Side-chain edits in a minibinder against gas vesicle protein K

The target was gas vesicle protein K from Microlunatus sagamiharensis.

Target sequence: MPRPDDLARAPLWELYVNVQLVQASLARLPVHLLALGVEIDRLEVVLRFQLSELADTDLEDIEEIQQDLDELTGFLLEIDRVVEVQTERDISGPANIWWVYLDRGSDAEVGTEDNAP

Starting binder sequence: MEWFRVKSFDDARRILKREYPGVEILREEELKKGNLLMVAKLPSGNYLFVDVVRDRKNPGKITAAVVFTLSKEDAEELFDFFYDFLN

The two are predicted to dock like this:
Amino acid sequence: MPRPDDLARAPLWELYVNVQLVQASLARLPVHLLALGVEIDRLEVVLRFQLSELADTDLEDIEEIQQDLDELTGFLLEIDRVVEVQTERDISGPANIWWVYLDRGSDAEVGTEDNAP
Amino acid sequence: MEWFRVKSFDDARRILKREYPGVEILREEELKKGNLLMVAKLPSGNYLFVDVVRDRKNPGKITAAVVFTLSKEDAEELFDFFYDFLN
Repeated sequence: MPRPDDLARAPLWELYVNVQLVQASLARLPVHLLALGVEIDRLEVVLRFQLSELADTDLEDIEEIQQDLDELTGFLLEIDRVVEVQTERDISGPANIWWVYLDRGSDAEVGTEDNAP
Repeated sequence: MEWFRVKSFDDARRILKREYPGVEILREEELKKGNLLMVAKLPSGNYLFVDVVRDRKNPGKITAAVVFTLSKEDAEELFDFFYDFLN
């Protein structure tokens, strides 16, 4: 069974965390969300929210997503978040970020949430 | 990783066939928690691992299929990991 601190099994753990984040966010994606990403370093997780604006309801959704992820993963993670307000999404940053949700563009309208070719 | 909003297990299968032409579903298991795991093969020789996950507020509602494109070995190992951990 994969463990979060087993380097030979780290990719499986990261995939597991990604699935749990999708489950935590599905019913409560903030209305102004441009992108949701996650950085995973063993048990340390940073959620990255990029928003077009930060309304109170967006913050409530963000807090709920973080809480649900924590519960889904059995409270094993150290979860932090970074919330950024910006005009458009920016996924050009570090390659170690898993982008779980991308705001709709022309490709997203054809049935995917991922803008990768 | 990609994921798709889906209405049912049948809808998840339909969307997989649409999004991944030539896909062949090899394994399916419905878990005690009510999600559906799949392993599928692509014509390229790559594999898909799929977990159809439920909305936590409405646990009887199926909301998304999460799809990873992986090697055969990784897809099968991930299936077994999810089956053991989530079942």

All structures and outcomes here came from computation, and none was measured.

The first design carried F81->W in the binder's second helix, where the phenylalanine had rested against target P2 and Y16. Predicted binding was reduced. The tryptophan kept target P2 but traded Y16 for R9 and L12, while farther away the hydrogen bonds from binder R5 and R54 disappeared, as did the contact of binder W3 with target V22. The larger ring may have disturbed the fit well beyond its own site. The starting sequence remained the incumbent, the best design so far and the basis for the next edit.

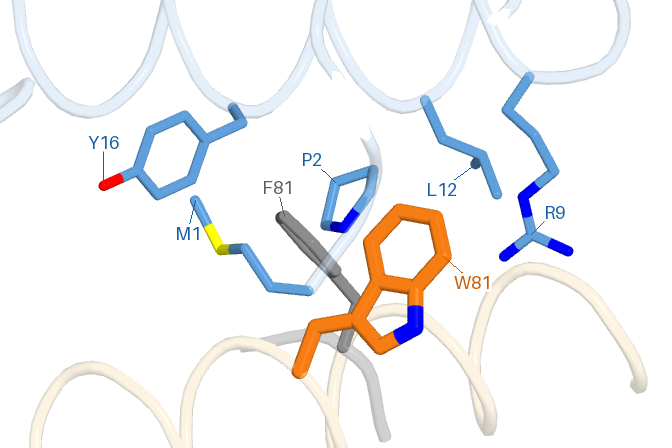
Binder F81->W near target P2, R9, L12 and Y16, with the old side chain in gray, the new one in orange and target residues in blue. Throughout, dashed lines are the polar contacts of just the one model drawn; a bond that most other predictions lack is treated as absent in the text.

Next came W3->R in the binder's first strand. The tryptophan had lain against target V22 and L26 and hydrogen-bonded to the backbone of target V100. The edit was computed to be strongly unfavorable, and the binder could no longer be placed reliably. Arginine can donate hydrogen bonds too, but its flexible, charged side chain was probably a poor substitute for a broad ring on these nonpolar residues.

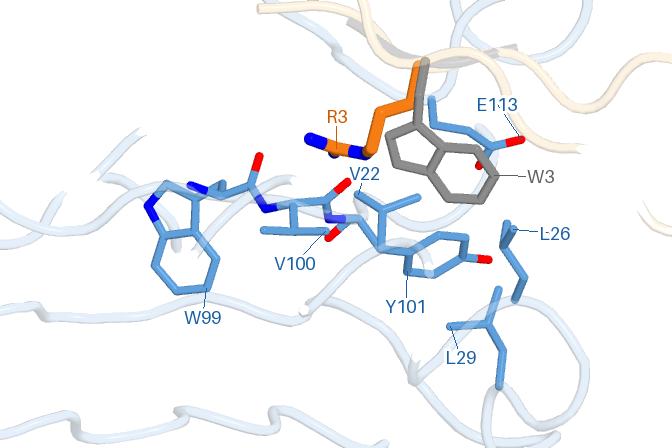
Binder W3->R, overlaid on the earlier pose, with target V22, L26 and V100.

The third design combined R5->Y in the first strand with L78->M in the second helix. Binder R5 had hydrogen-bonded to the backbone of target L26, and binder L78 had touched target L12 and L15. Together the edits were predicted to strengthen binding, and both passed into a new incumbent. The tyrosine now leaned on target L26, and the methionine kept the leucine's partners. Elsewhere, binder D55 gained a salt bridge to target R28, and binder I62 reached target A27. The binder seemed better seated against this target loop, though this design alone could not assign the credit.

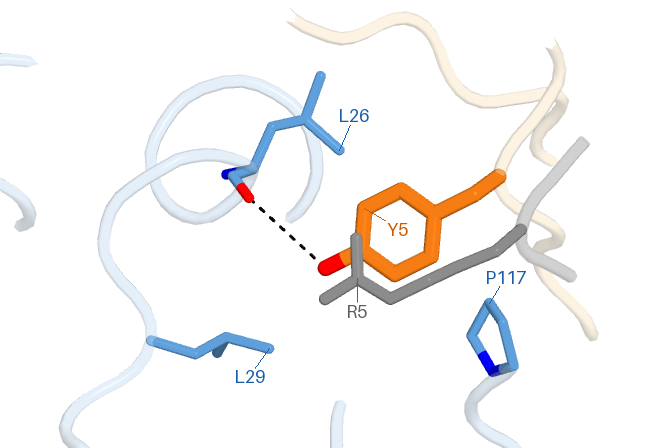
Binder R5->Y beside target L26, L29 and P117.

The edit M78->L then restored leucine where the methionine had met target L12 and L15, leaving binder Y5 in place. By the model, this design was far less likely to bind, and it had no dependable docking arrangement. Since it amounted to the starting sequence plus R5->Y, the tyrosine alone did not account for the earlier gain. Methionine mattered, at least alongside Y5, perhaps because its unbranched chain could adapt to the target leucines.

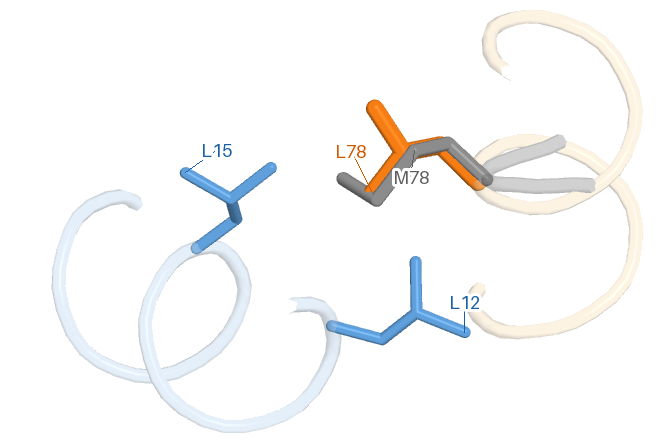
Binder M78->L, superimposed on the earlier pose, with target L12 and L15.

In the binder's fifth strand, F68->Y added a hydroxyl to a ring that had sat against target L15 and V19. Predicted binding fell sharply. The tyrosine held no consistent contact, and the binder shifted, picking up contacts such as binder F81 with target W13 but losing others, including the backbone hydrogen bond between binder R54 and target Q23. The cost of burying a polar group on a hydrophobic patch was a plausible cause.

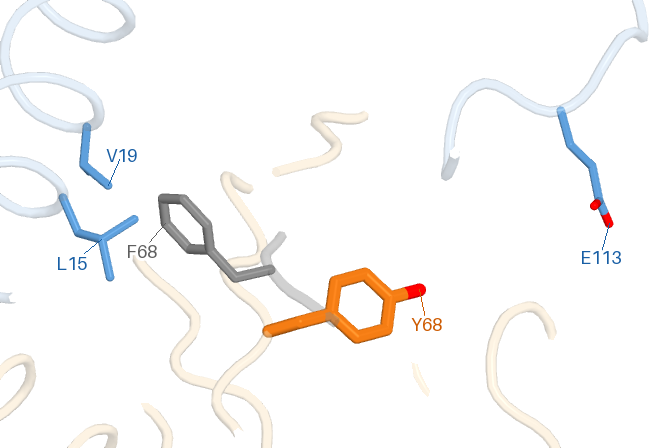
Binder F68->Y with target L15, V19 and E113.

The sixth design made the edit E77->L in the second helix, where the glutamate had formed a salt bridge with target R9 and touched target L12. This was predicted to weaken binding greatly, and no trustworthy pose emerged. Leucine could offer nonpolar contact but could not pair with arginine, so the position may have needed a charged or at least polar side chain.

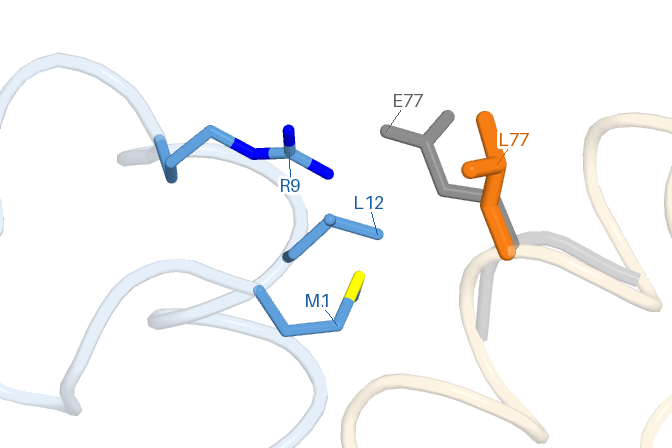
Binder E77->L, laid over the earlier pose, near target R9 and L12.

With W3->L, an aliphatic side chain replaced the tryptophan, which in the incumbent covered target V22, L26 and L29 and bonded to the backbone of target V100. The result was computed to be highly unfavorable, with the binder's position left uncertain. Hydrophobicity alone was apparently not enough. Taken with the arginine result, this suggested that the site wanted both the breadth of the indole and its hydrogen-bond donor.

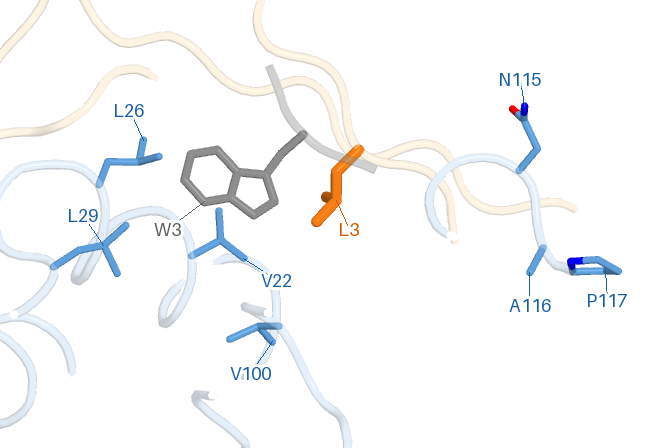
Binder W3->L among target V22, L26, L29 and V100.

Back in the second helix, F82->I replaced a ring that had contacted target Y16 and V19. The model made this design much less likely to bind and gave it no reliable placement. Isoleucine is shorter and branches close to the backbone, so it probably could not span the same surface or match the aromatic contact with the target tyrosine.

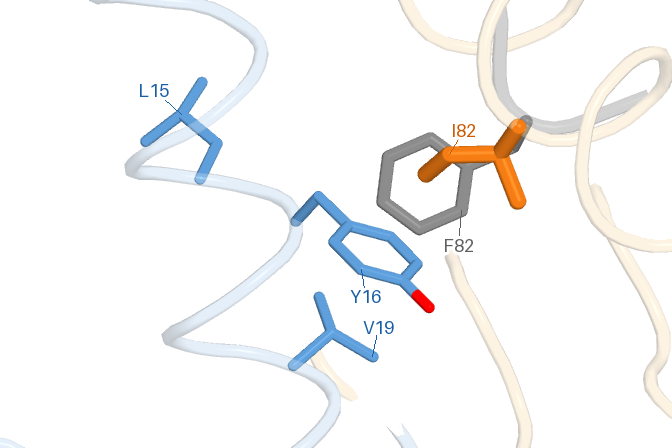
Binder F82->I, overlaid on the earlier pose, with target L15, Y16 and V19.

The ninth design paired F4->L in the first strand with F85->W in the second helix. Binder F4 had only grazed target P117, whereas binder F85 had rested on target Y16. Predicted binding was greatly reduced, and the complex was poorly defined. The tryptophan might have crowded target Y16, or the leucine might have loosened the binder's own fold, but the two effects could not be separated.

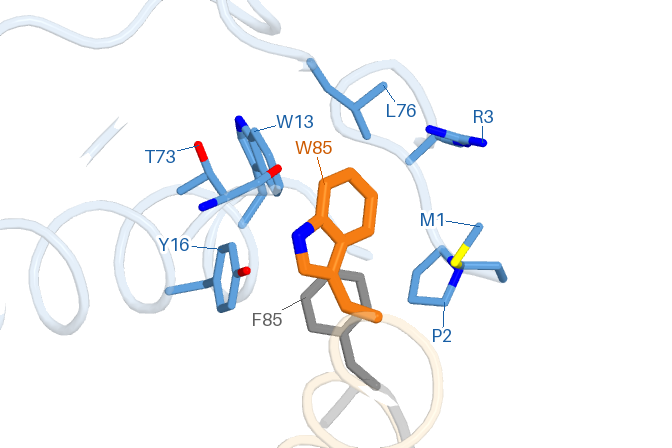
Binder F85->W near target P2, W13 and Y16.

Another pair followed, K61->A and M78->Y. Binder K61 lay in a loop with no persistent target partner, and binder M78 sat against target L12 and L15. The combination was computed to be very unfavorable. The tyrosine still reached both leucines, but the binder moved, separating its M1 from target V100, its W3 from target L29 and its I62 from target L26, while other contacts formed. A rigid ring at position 78 could have forced that movement, although a contribution from the alanine could not be excluded.

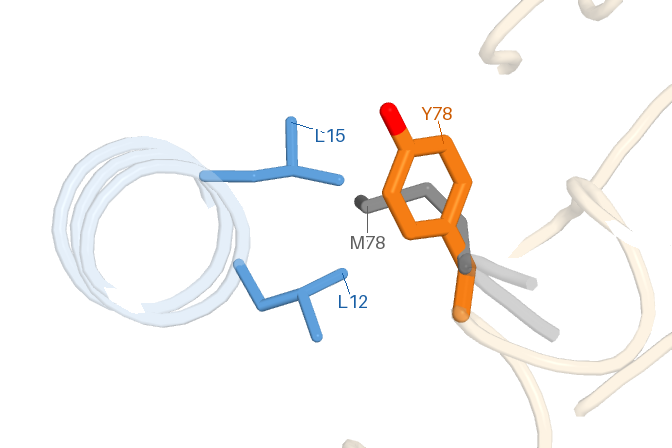
Binder M78->Y beside target L12 and L15.

In the binder's fourth strand, V53->L lengthened a side chain that had touched target Q23. The edit was predicted to weaken binding. Leucine reached target V22 and L26 as well as Q23, but the pose changed, the salt bridge from binder D55 to target R28 broke, and binder W3 and I62 lost target L29 and L26, respectively. The extra local contact seemed to come at the expense of the neighbors.

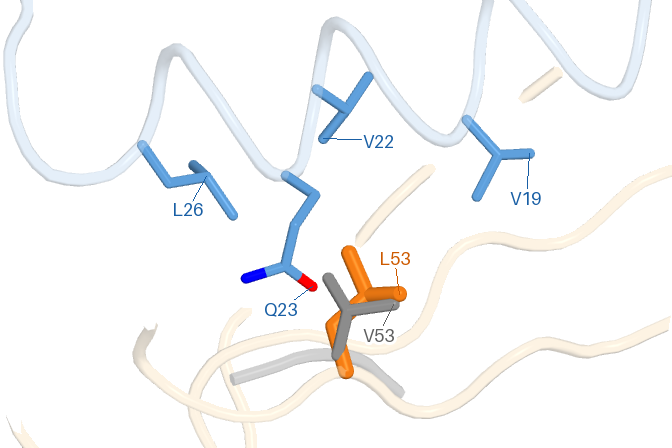
Binder V53->L with target V19, V22, Q23 and L26.

The twelfth design carried F85->M, at the second-helix position whose ring had lain on target Y16. Predicted binding was improved, and this became the incumbent, with M85 joining Y5 and M78 in the binder. The methionine kept target Y16 and added target W13, which binder F81 now also reached, although binder W3 let go of target L29. A slimmer, flexible side chain may have let the helix settle against the target's aromatic rings.

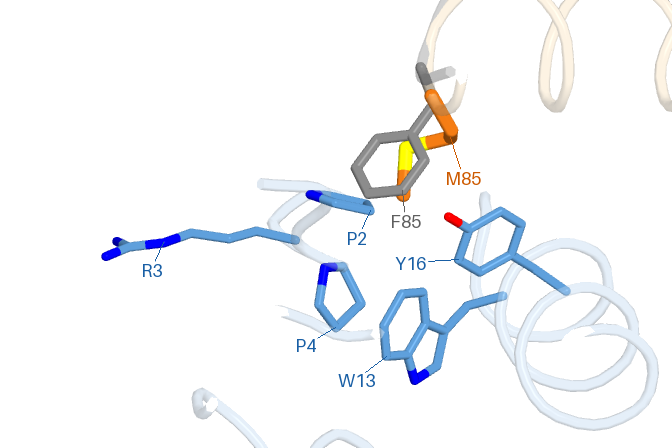
Binder F85->M near target P2, W13 and Y16.

On that background, V66->W enlarged a fifth-strand residue that had nestled against target V19 and V22. This design was far less likely to bind, by the model, and had no well-defined bound position. The valine sat where the binder's sheet lay across the target helix, and there was probably no room for an indole.

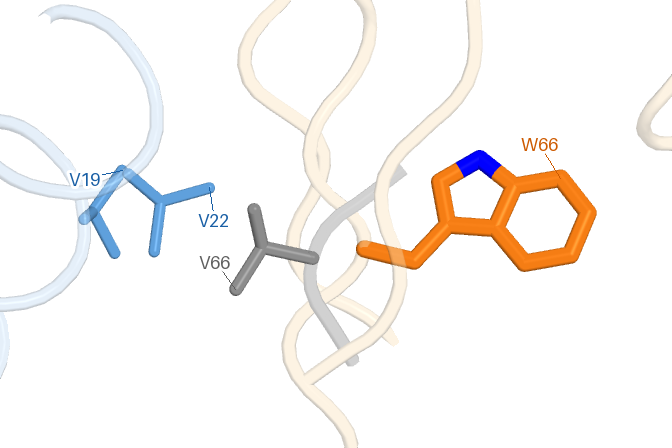
Binder V66->W facing target V19 and V22.

The next design joined D55->W to the reversion M85->F. Binder D55, in a loop, had touched target L26 and A27 and paired with target R28, while lying near the like charge of target D68. Binder M85 had contacted target W13 and Y16. Predicted binding dropped steeply, and no convincing pose was found. The sequence differed from the previous incumbent only by D55->W, and that incumbent had docked with F85, which pointed to the tryptophan as the main problem. Either its bulk or the missing charge could have been responsible.

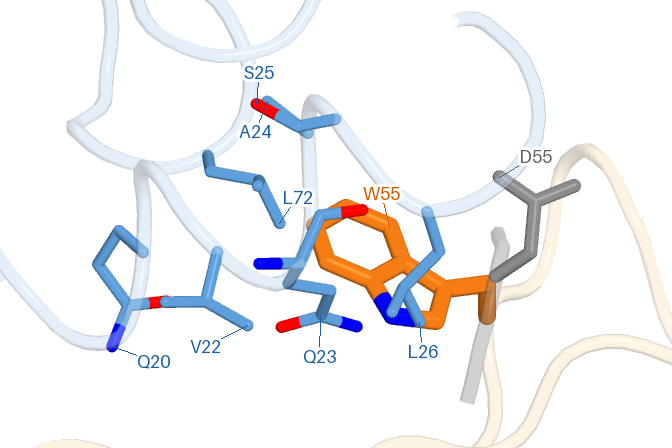
Binder D55->W, superimposed on the earlier pose, near target Q23, L26 and L72.

The single edit D55->I put a smaller hydrophobic residue in place of the same aspartate, the partner of target L26, A27 and R28. It was computed to be strongly unfavorable, again without a reliable complex. Any relief from repulsion by target D68 was apparently outweighed. Both replacements were consistent with a need for the salt bridge, or for a loop shape that aspartate supports.

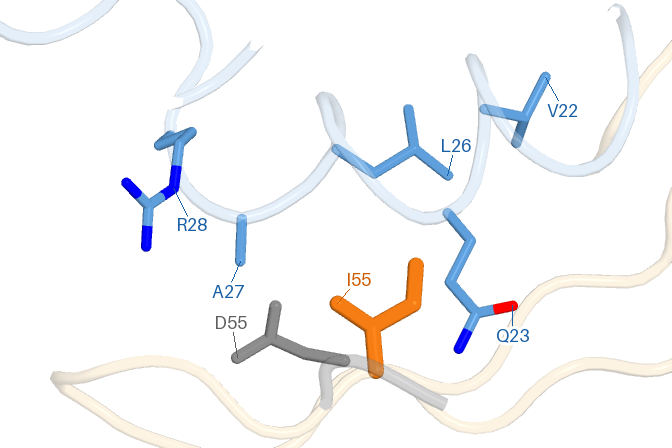
Binder D55->I with target L26, A27 and R28.

The edit V53->L was then made in the incumbent carrying M85, where the valine still touched target Q23. Predicted binding was reduced here too. Leucine again added target V22 and L26, while binder D55 lost target L26 and its bridge to target R28, and binder K57 lost a bridge to target E64. The repeated loss of the R28 pairing suggested that extra bulk here displaced the adjoining binder loop.

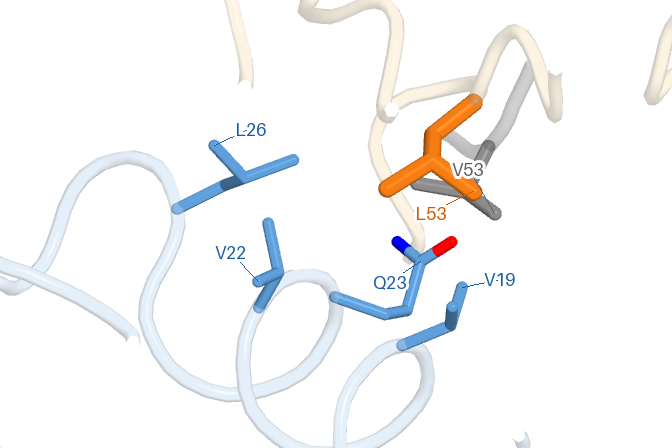
Binder V53->L among target V19, V22, Q23 and L26.

Near the end of the second helix, L86->D put a carboxylate where leucine had leaned on target Y16. The edit was predicted to strengthen binding and was kept in the new incumbent. The aspartate stayed in contact with target Y16 and also hydrogen-bonded to it, and binder K33 gained a hydrogen bond to target Q20. A tyrosine offers a hydroxyl as well as a ring, and with other binder residues already covering it, a polar partner probably suited this position better.

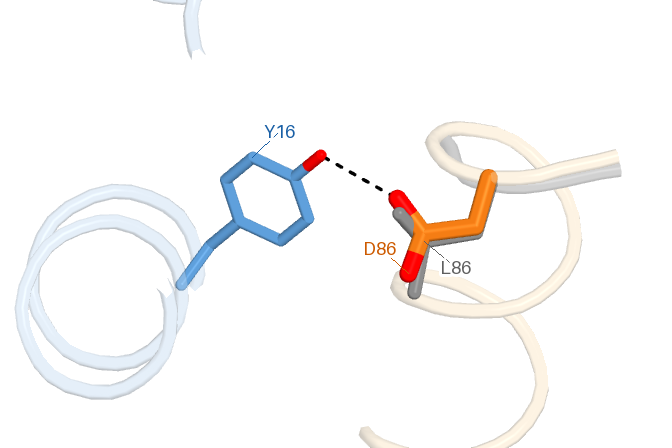
Binder L86->D beside target Y16.

That design was the best overall. It carried R5->Y, L78->M, F85->M and L86->D, had a confidently predicted interface, and was far more likely to bind than the starting sequence, by the model.

Final binder sequence: MEWFYVKSFDDARRILKREYPGVEILREEELKKGNLLMVAKLPSGNYLFVDVVRDRKNPGKITAAVVFTLSKEDAEEMFDFFYDMDN

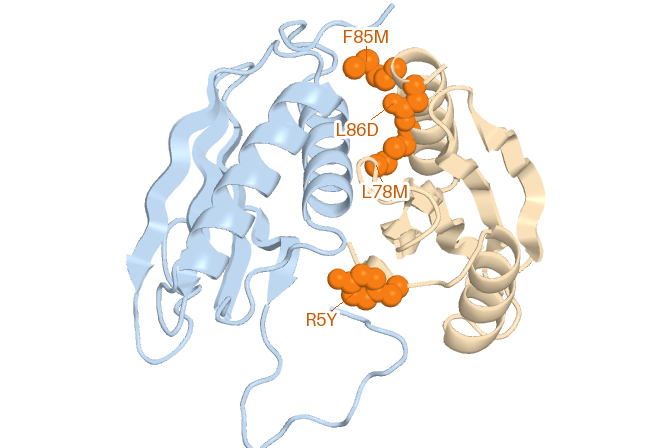
The whole final complex, with the target in pale blue, the binder in pale orange and side chains that differ from the start as orange spheres.

The predictions favored a binder that covered the target's helical face from L12 to Q23, and the loop after it, with closely fitted side chains. On the binder's sheet, that meant tryptophan at 3 for target V22, L26 and the V100 backbone, phenylalanine at 68 for target L15 and V19, and compact valines at 53 and 66. On the binder's second helix, it meant phenylalanines at 81 and 82 and flexible methionines at 78 and 85, together spanning target L12, W13, L15, Y16 and V19. Binder Y5 was carried along, but it showed no benefit alone and was not among the final contacts.

Around this nonpolar center, the predictions favored acidic binder residues: D55 opposite target R28, D86 at target Y16, and E77 beside target L12, although its earlier salt bridge to target R9 was absent from the final model. They disfavored hydrophobic replacements at binder positions 55 and 77, loss of the ring at 3 or 82, a hydroxyl at 68, and added bulk at 53, 66 or 81. A larger side chain that gained neighbors of its own was still computed to be unfavorable when hydrogen bonds or salt bridges elsewhere were lost.